# Shaping a minibinder for a DUF2344 protein

A tyrosine on a short helix marks the binding site of this target, a DUF2344 domain-containing protein from Oscillospiraceae. A 66-residue helical minibinder was fitted against it.

Target sequence: MKNVRVFYRKFGPCKYISHLDTNRVMIRAIGKSRLNIWRTEGFNQHAYITFALPLSLGFASECESMDFRVLDDNEDLSLIPDRLNACLPDGIRVLRCAESVHKPADIDSSKYTVILEPMNEGDISDKELSEKLKAFLDSPEIIVEKKTKKGMKNIDLKPYILAFDPYEGDKVCFDLKLPAGSTLNINPNLLINAFADQLGVELYADITRAAIYTKGGEEFA

Starting binder: SLEELVEELKEKADNVEDAEEFEEYMSKKKLDNIEEIFAEAQDEKAEKEFKEIGKALFKVQRRFNR

Backbone model:
């Protein structure tokens, strides 16, 4: 048996398929493709798949992955993307399939591409929004309230902004790198909502997970 | 239709008690029509409707601190 990692995009209308639904879609696609993978034992046998990270409902991604065990050690992994894609909706597209390299526990950060705009057209110009965002991020601290096991706690987001890289576009656009993984995970919406609260303008963010990184700085593979 | 789906989701967003309720409702509404909905995403009207879905979801998620 081989531990295999399938990398896929999730985009377009499929942004609005939950992580639970993505699991159901993948199990159905594996069944239709007739891939011979390890299944759970007992009464309700089904394909056993795991995901490196959940993806928030409403986010797109260029870098999602699922793992499963291929029973035949001679399985040609290069054929798996086309077999799966034939059984998937257009907004979920398998990019490649290979033996797994990193463990999910090795993940420590994600990079997001964010396109930010006012919820209501005209509430703020893109130029002012960009200027206010820069000033907000340049603050010496960014205190937010976050739910913990002990209740609501104030935390400073500033040390968790691992990278911020604005770029040219029709809207306010930037790349944002934040902690991700099982130990610590900072959702981009926590920062965006803190900014909207300080700004006093309702915002909408179109968020794409662009890359996942390991503790050593490598892209998750 | 996409326009009908948007209207249903906006109404539901105004009436949910938590984000999980809304997300589960969205999940149930999409299973039968995802390929048709994706095919419709290619014109300006469809893009505007999809953005309204995204805005409704974003508002619910912020309201319930998700």
């Amino acid at each position: 048996m081989k531990n295999v990692r399938v990398f896929y995009r999730k985009f377009g209308p499929c942004k609005y398929i939950s992580h639970l639904d993505t699991n159901r879609v993948m199990i159905r696609a594996i069944g239709k493709s007739r891939l011979n993978i390890w299944r759970t034992e007992g009464f309700n046998q089904h394909a056993y798949i795991t995901f490196a990270l959940p993806l928030s409902l409403g986010f797109a991604s260029e870098c999602e992955s699922m793992d499963f065990r291929v029973l035949d050690d001679n399985e040609d992994l290069s054929l798996i993307p086309d077999r799966l894609n034939a059984c998937l909706p257009d907004g979920i597209r398998v990019l490649r399939c290979a033996e797994s390299v990193h463990k999910p526990a090795d993940i420590d950060s994600s990079k997001y591409t964010v396109i930010l705009e006012p919820m209501n057209e005209g509430d703020i110009s893109d130029k002012e929004l960009s200027e206010k965002l820069k000033a907000f991020l340049d603050s010496p601290e960014i205190i937010v309230e976050k739910k913990t096991k002990k209740g609501m706690k104030n935390i400073d987001l500033k040390p968790y902004i691992l990278a911020f890289d604005p770029y040219e576009g029709d809207k306010v656009c930037f790349d944002l790198k934040l902690p991700a993984g099982s130990t610590l995970n900072i959702n981009p919406n926590l920062l965006i909502n803190a900014f909207a609260d300080q700004l006093g303008v309702e915002l909408y963010a179109d968020i794409t997970r662009a890359a996942i990184y390991t503790k050593g700085g490598e892209e998750f593979a | 239709s996409l326009e009908e789906l948007v209207e249903e989701l906006k109404e539901k967003a105004d009436n949910v008690e938590d984000a999980e309720e809304f997300e589960e409702y969205m999940s149930k509404k999409k299973l039968d029509n995802i390929e048709e909905i994706f095919a419709e995403a290619q014109d300006e009207k469809a893009e505007k409707e999809f953005k309204e879905i995204g805005k409704a979801l974003f508002k619910v998620q912020r309201r319930f601190n998700r």

All structures and outcomes here were predicted by computer, and none was measured experimentally.

In the starting model, the binder's second and third helices both met that tyrosine, target Tyr16. The second also covered target Pro13 and Asp21, while the third reached target Met119, Asp197 and Tyr204. Each design was built on the baseline, the best sequence so far, and compared with it. Arrows always denote binder changes.

## Design 1

Glu23→Leu, Phe38→Pro and Arg62→Phe together ranked worse than the start and were dropped. Phe62 lay against target Asn193, Ala196 and Asp197, but could not form arginine's salt bridge to Asp197. Pro38 only grazed target Asp90, where phenylalanine had also covered Pro13 and Gly91, and proline tends to disrupt helices. Leu23 drew away from target Leu57. Any of these losses could have contributed.

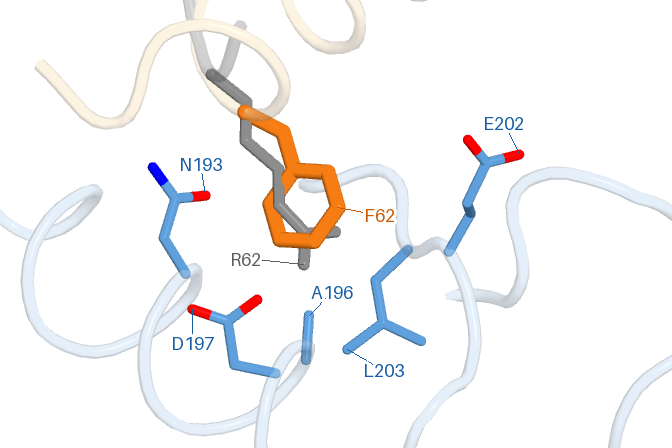
Arg62→Phe near target Asn193, Ala196 and Asp197, with the old side chain gray, the new one orange and target residues blue. Throughout, dashed lines are the polar contacts of just the one model drawn; the text counts only contacts that most of the models share.

## Design 2

With Leu57→Phe, Arg62→Leu and Asn65→Asp, computed binding fell sharply, and the baseline stood. The binder could not be placed reliably, so the new contacts were unknown. Binder Leu57 had nestled against target Tyr16 and Leu57, where a ring may have been too bulky, and leucine at 62 could not pair with target Asp197.

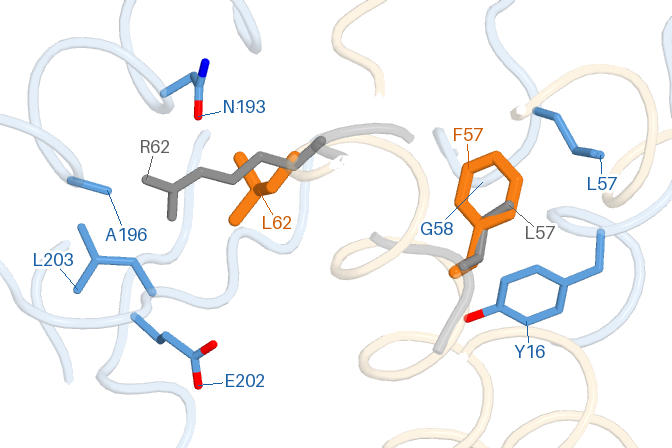
Arg62→Leu and Leu57→Phe near target Tyr16, Leu57 and Asn193.

## Design 3

Ser27→Ala with Gly54→Lys ranked far worse and was discarded. Again, no trustworthy complex emerged. Alanine lacked the hydroxyl that had hydrogen-bonded to target Asp21. Gly54 had sat just off target Tyr16 and Tyr204, so a long lysine there may have held the helix away from the surface.

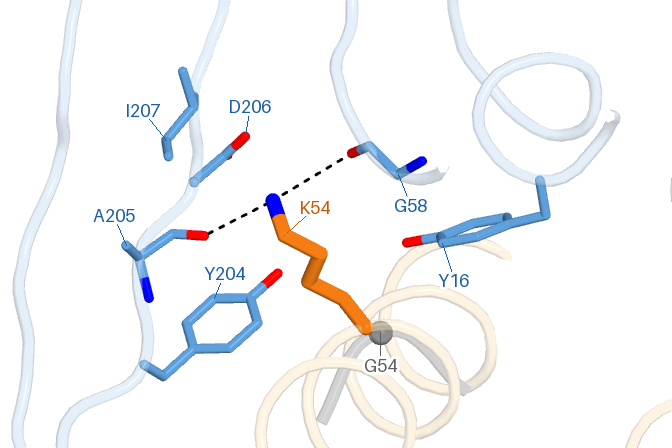
Gly54→Lys near target Tyr16 and Tyr204.

## Design 4

Ile34→Leu, Phe38→Leu and Arg62→Tyr left the ranking about level, and the baseline was retained. Tyr62 traded the salt bridge to target Asp197 for a hydrogen bond and packed against Asn193 and Ala196. Leu38 kept target Pro13 and Asp90, exchanging Gly91 for Pro89. Leu34, however, lost isoleucine's contacts with target Pro13 and Cys14. Gains and losses may have cancelled.

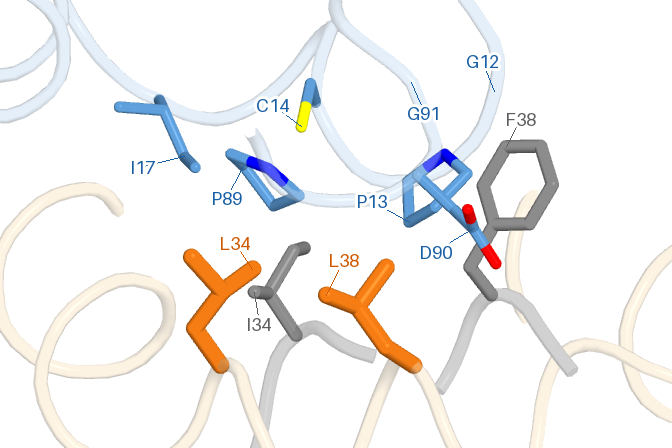
Phe38→Leu and Ile34→Leu near target Pro13, Cys14, Ile17 and Pro89.

## Design 5

Phe38→Arg, Lys59→Trp and Arg62→Gln were predicted to impair binding and were not kept. Arg38 formed a salt bridge with target Asp90 but left Pro13. Trp59 only brushed target Met119, on which lysine had rested, and Gln62 made only glancing contacts. Binder Arg66 took over the pairing with target Asp197, yet the new salt bridges apparently did not repay the lost packing.

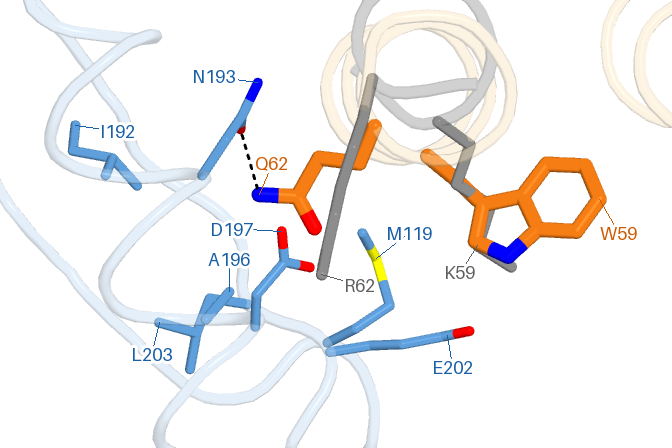
Arg62→Gln and Lys59→Trp near target Met119, Asn193 and Asp197.

## Design 6

Computed binding went down with Glu23→Lys and Leu31→Ile, so neither was adopted. Lys23 still touched target Leu57, whereas Ile31 lost leucine's contact with target Asp21. Isoleucine branches closer to the backbone, which may have shortened its reach, although the charge reversal at 23 could also have mattered.

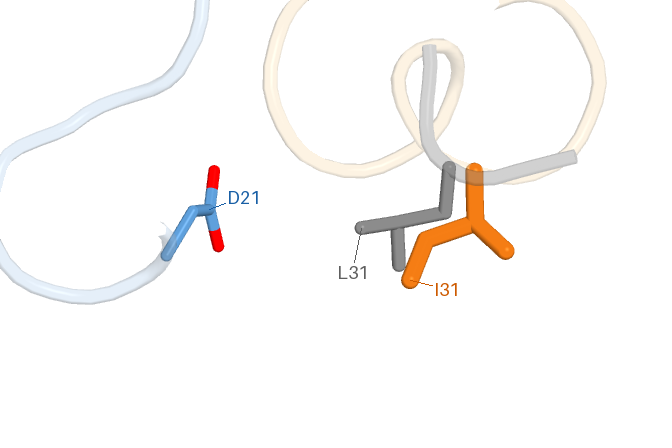
Leu31→Ile beside target Asp21.

## Design 7

Met26→Val and Ala56→Ile ranked better and became part of the baseline. Methionine had packed against target Tyr16; the compact valine met target Leu57 instead, another nonpolar partner. Position 56 made no lasting target contact before or after, so any benefit there was probably indirect. The contacts did not reveal which change helped.

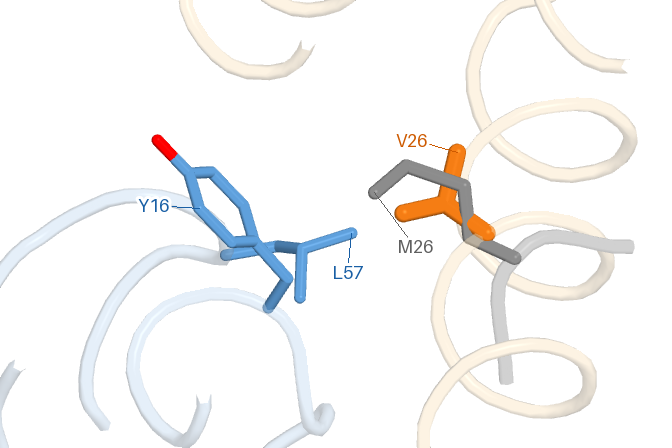
Met26→Val near target Tyr16 and Leu57.

## Design 8

Leu57→Val with Lys59→Asp ranked worse than the new baseline and was set aside. The shorter valine kept target Tyr16 but no longer reached target Leu57. Asp59 gave up target Met119 and brought a negative charge near Glu202. Elsewhere, binder Glu24 gained a hydrogen bond to target Ser18 but approached the like-charged Asp21, and binder Phe50 lost its backbone hydrogen bond to Tyr16. Thinner packing and repulsion were both plausible causes.

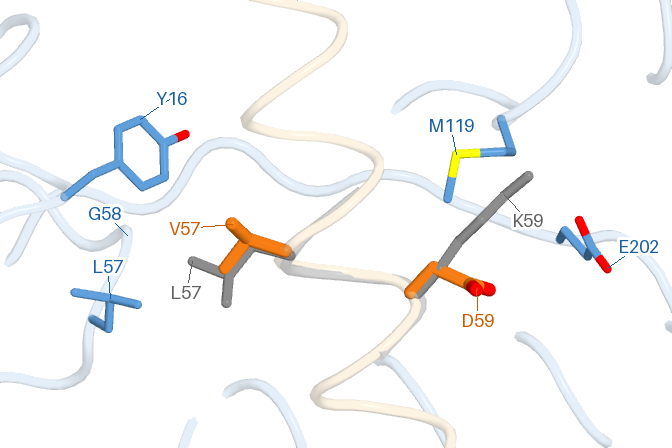
Leu57→Val and Lys59→Asp near target Tyr16, Leu57, Met119 and Glu202.

## Design 9

Lys30→Met, Phe58→Gln and Arg62→Tyr raised computed binding greatly, and all three were carried forward. Met30 kept lysine's contact with target Tyr16 and added Pro13, putting an uncharged chain against nonpolar rings. Gln58 gave up target Leu203 but stayed on Tyr204 and Ala205, hydrogen-bonding to the Ala205 backbone as phenylalanine's ring could not. Tyr62 again combined packing with a hydrogen bond to target Asp197, and binder Leu31 picked up target Val25.

Because Tyr62 had also appeared in the neutral design 4, the gain could not be assigned to it alone.

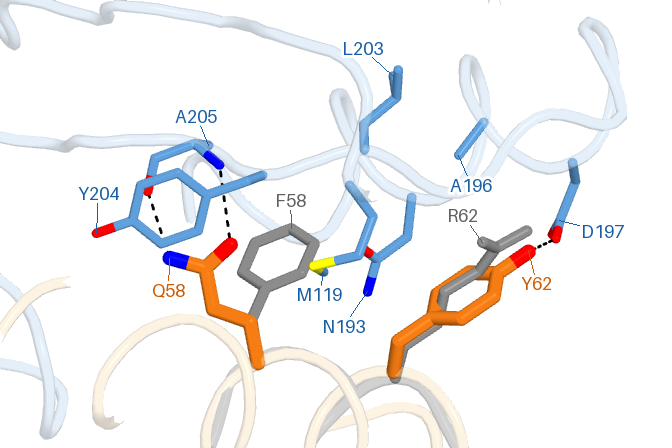
Phe58→Gln and Arg62→Tyr near target Asn193, Asp197, Tyr204 and Ala205.

## Design 10

Lys55→Leu and Leu57→Arg were predicted to impair binding severely, leaving design 9 as the baseline. Leu55 still packed on target Met119 and Tyr204 but lost the hydrogen bond to the Met119 backbone. Arg57 left target Tyr16 and placed a charged side chain against target Leu57. The unchanged binder Gln58 also lost its hold on Tyr204 and Ala205, suggesting that the disturbance had spread along the helix.

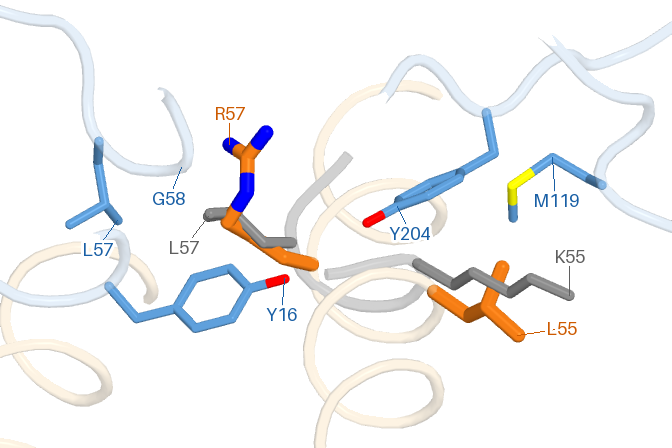
Lys55→Leu and Leu57→Arg near target Tyr16, Leu57, Met119 and Tyr204.

## Design 11

Ser1→Gly, Phe38→Leu and Phe50→Leu ranked better, giving a new baseline. Phe38 had by then been packing only on target Asp90, and leucine added Pro13 and Pro89. Leu50 retained target Pro13 and the backbone hydrogen bond to Tyr16, and now packed against that tyrosine too. Binder Met30 extended to target Ile17, while position 1 stayed off the interface. The smaller side chains may have let the helices settle more closely, though no change was tested alone.

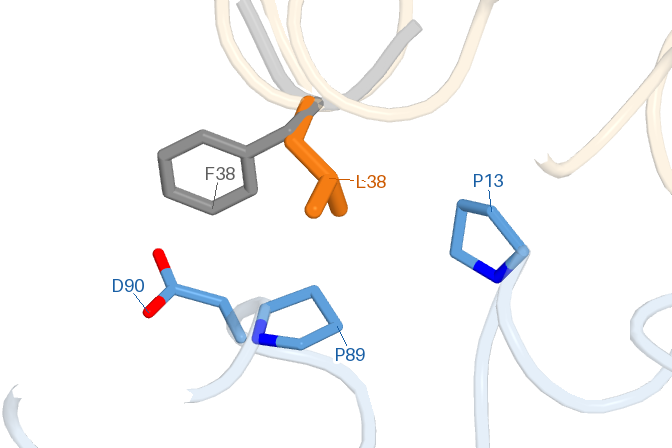
Phe38→Leu near target Pro13, Pro89 and Asp90.

## Design 12

Leu31→Val and Gln58→Arg made little difference to computed binding and were not retained. Val31 touched target Ile17 as well as Asp21, so early branching alone could not explain design 6. Arg58 exchanged the hydrogen bond to target Ala205 for one to Asn193, and lay against Met119 and Tyr204. Binder Tyr62 and Arg66 gained contacts nearby, but Leu50 lost its packing on target Tyr16.

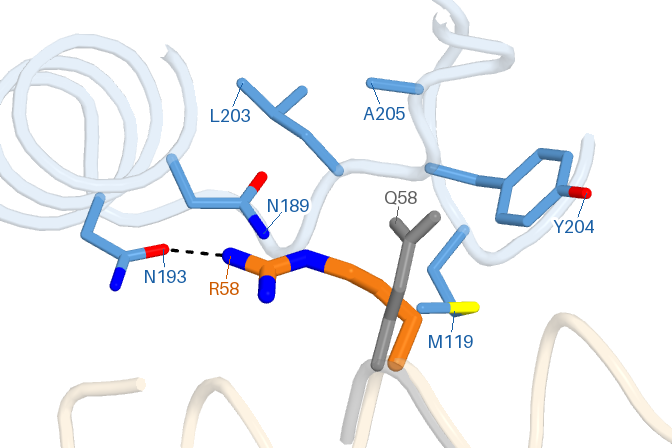
Gln58→Arg near target Met119, Asn193, Tyr204 and Ala205.

## Design 13

With Lys28→Arg, Ala41→Val and Ile53→Val, the ranking held roughly steady, as did the baseline. Arg28 formed a salt bridge with target Asp21 but came close to the positive target Arg24, which may have offset it. Val41 reached target Pro13, and Val53 preserved the contact with Tyr16, although binder Leu50 lost its backbone hydrogen bond to that residue.

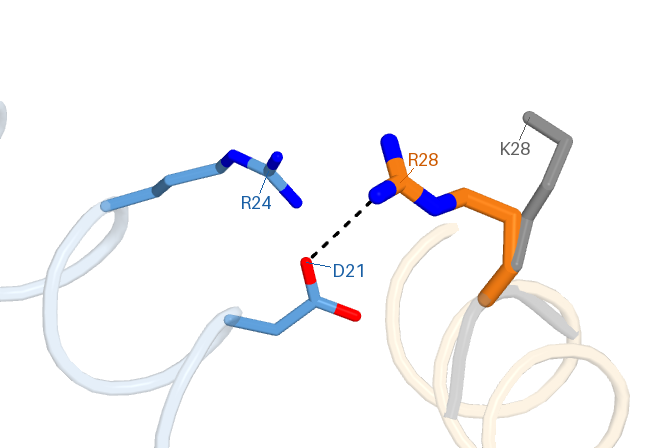
Lys28→Arg near target Asp21 and Arg24.

## Design 14

Leu38→Trp, Lys55→Ile and Gln58→Tyr ranked about the same and were not taken forward. Trp38 kept target Pro13, traded Pro89 for Phe11 and Gly91, and hydrogen-bonded to Asp90. Tyr58 moved from target Tyr204 and Ala205 to Met119 and Asn193, forming a hydrogen bond with the latter.

Ile55 kept its packing but lost the hydrogen bond to target Met119, just as Leu55 had. That pointed to Arg57 as the likelier cause of the fall in design 10, unless the other changes here compensated.

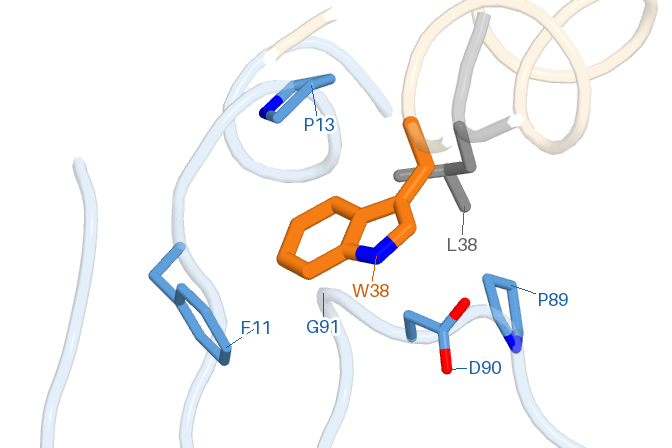
Leu38→Trp near target Phe11, Pro13, Pro89 and Asp90.

## Design 15

Glu17→Lys, Glu52→Gln and Gln58→Met left computed binding essentially unchanged, so the baseline stayed. Binder positions 17 and 52 had no persistent target contact in either form. Met58 packed along target Leu203, Tyr204 and Ala205 without the backbone hydrogen bond, suggesting that packing could substitute for it.

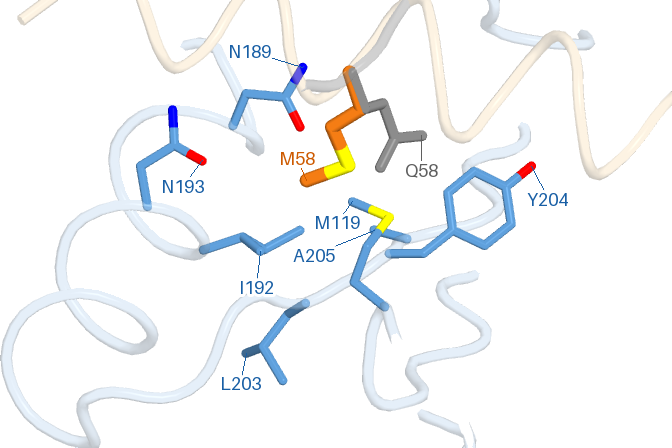
Gln58→Met near target Leu203, Tyr204 and Ala205.

## The final binder

Design 11 was the best overall, ranking far better than the start with a confidently predicted interface. It carried Ser1→Gly, Met26→Val, Lys30→Met, Phe38→Leu, Phe50→Leu, Ala56→Ile, Phe58→Gln and Arg62→Tyr.

Final sequence: GLEELVEELKEKADNVEDAEEFEEYVSKKMLDNIEEILAEAQDEKAEKELKEIGKILQKVQYRFNR

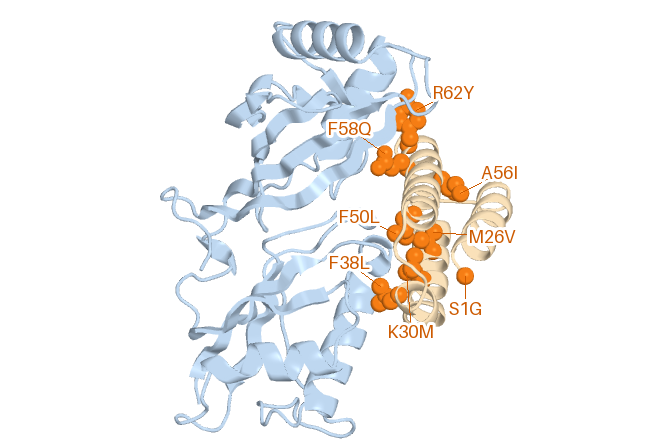
The final complex, with the target pale blue, the binder pale orange and side chains that differ from the start as orange spheres.

## What the target wants from a binder

Since changes always came in groups, the preferences at single positions were inferred. The predictions favored mid-sized nonpolar side chains around target Pro13, Tyr16 and Ile17, supplied by binder Met30, Ile34, Leu38, Leu50 and Ile53. Tryptophan at 38 and valine at 53 were tolerated. Binder Val26 and Leu57 covered target Leu57, and every design that replaced the binder's Leu57 ranked worse.

Around this core, the favored design kept glycine at 54 beside target Tyr16, serine at 27 to hydrogen-bond with target Ser18 and Asp21, and lysine at 51 to pair with target Glu117. Lysines at 55 and 59 rested on target Met119. Position 58 accepted glutamine, arginine, tyrosine or methionine, whereas 62 fared best as tyrosine, which both packed against and hydrogen-bonded to target Asp197.

The predictions argued against bulk at 54, charge at 57, an acid at 59 near target Glu202, proline or arginine at 38, and side chains at 62 that could not bond to Asp197. New salt bridges brought no net predicted gain in designs that also lost packing or drew like charges together.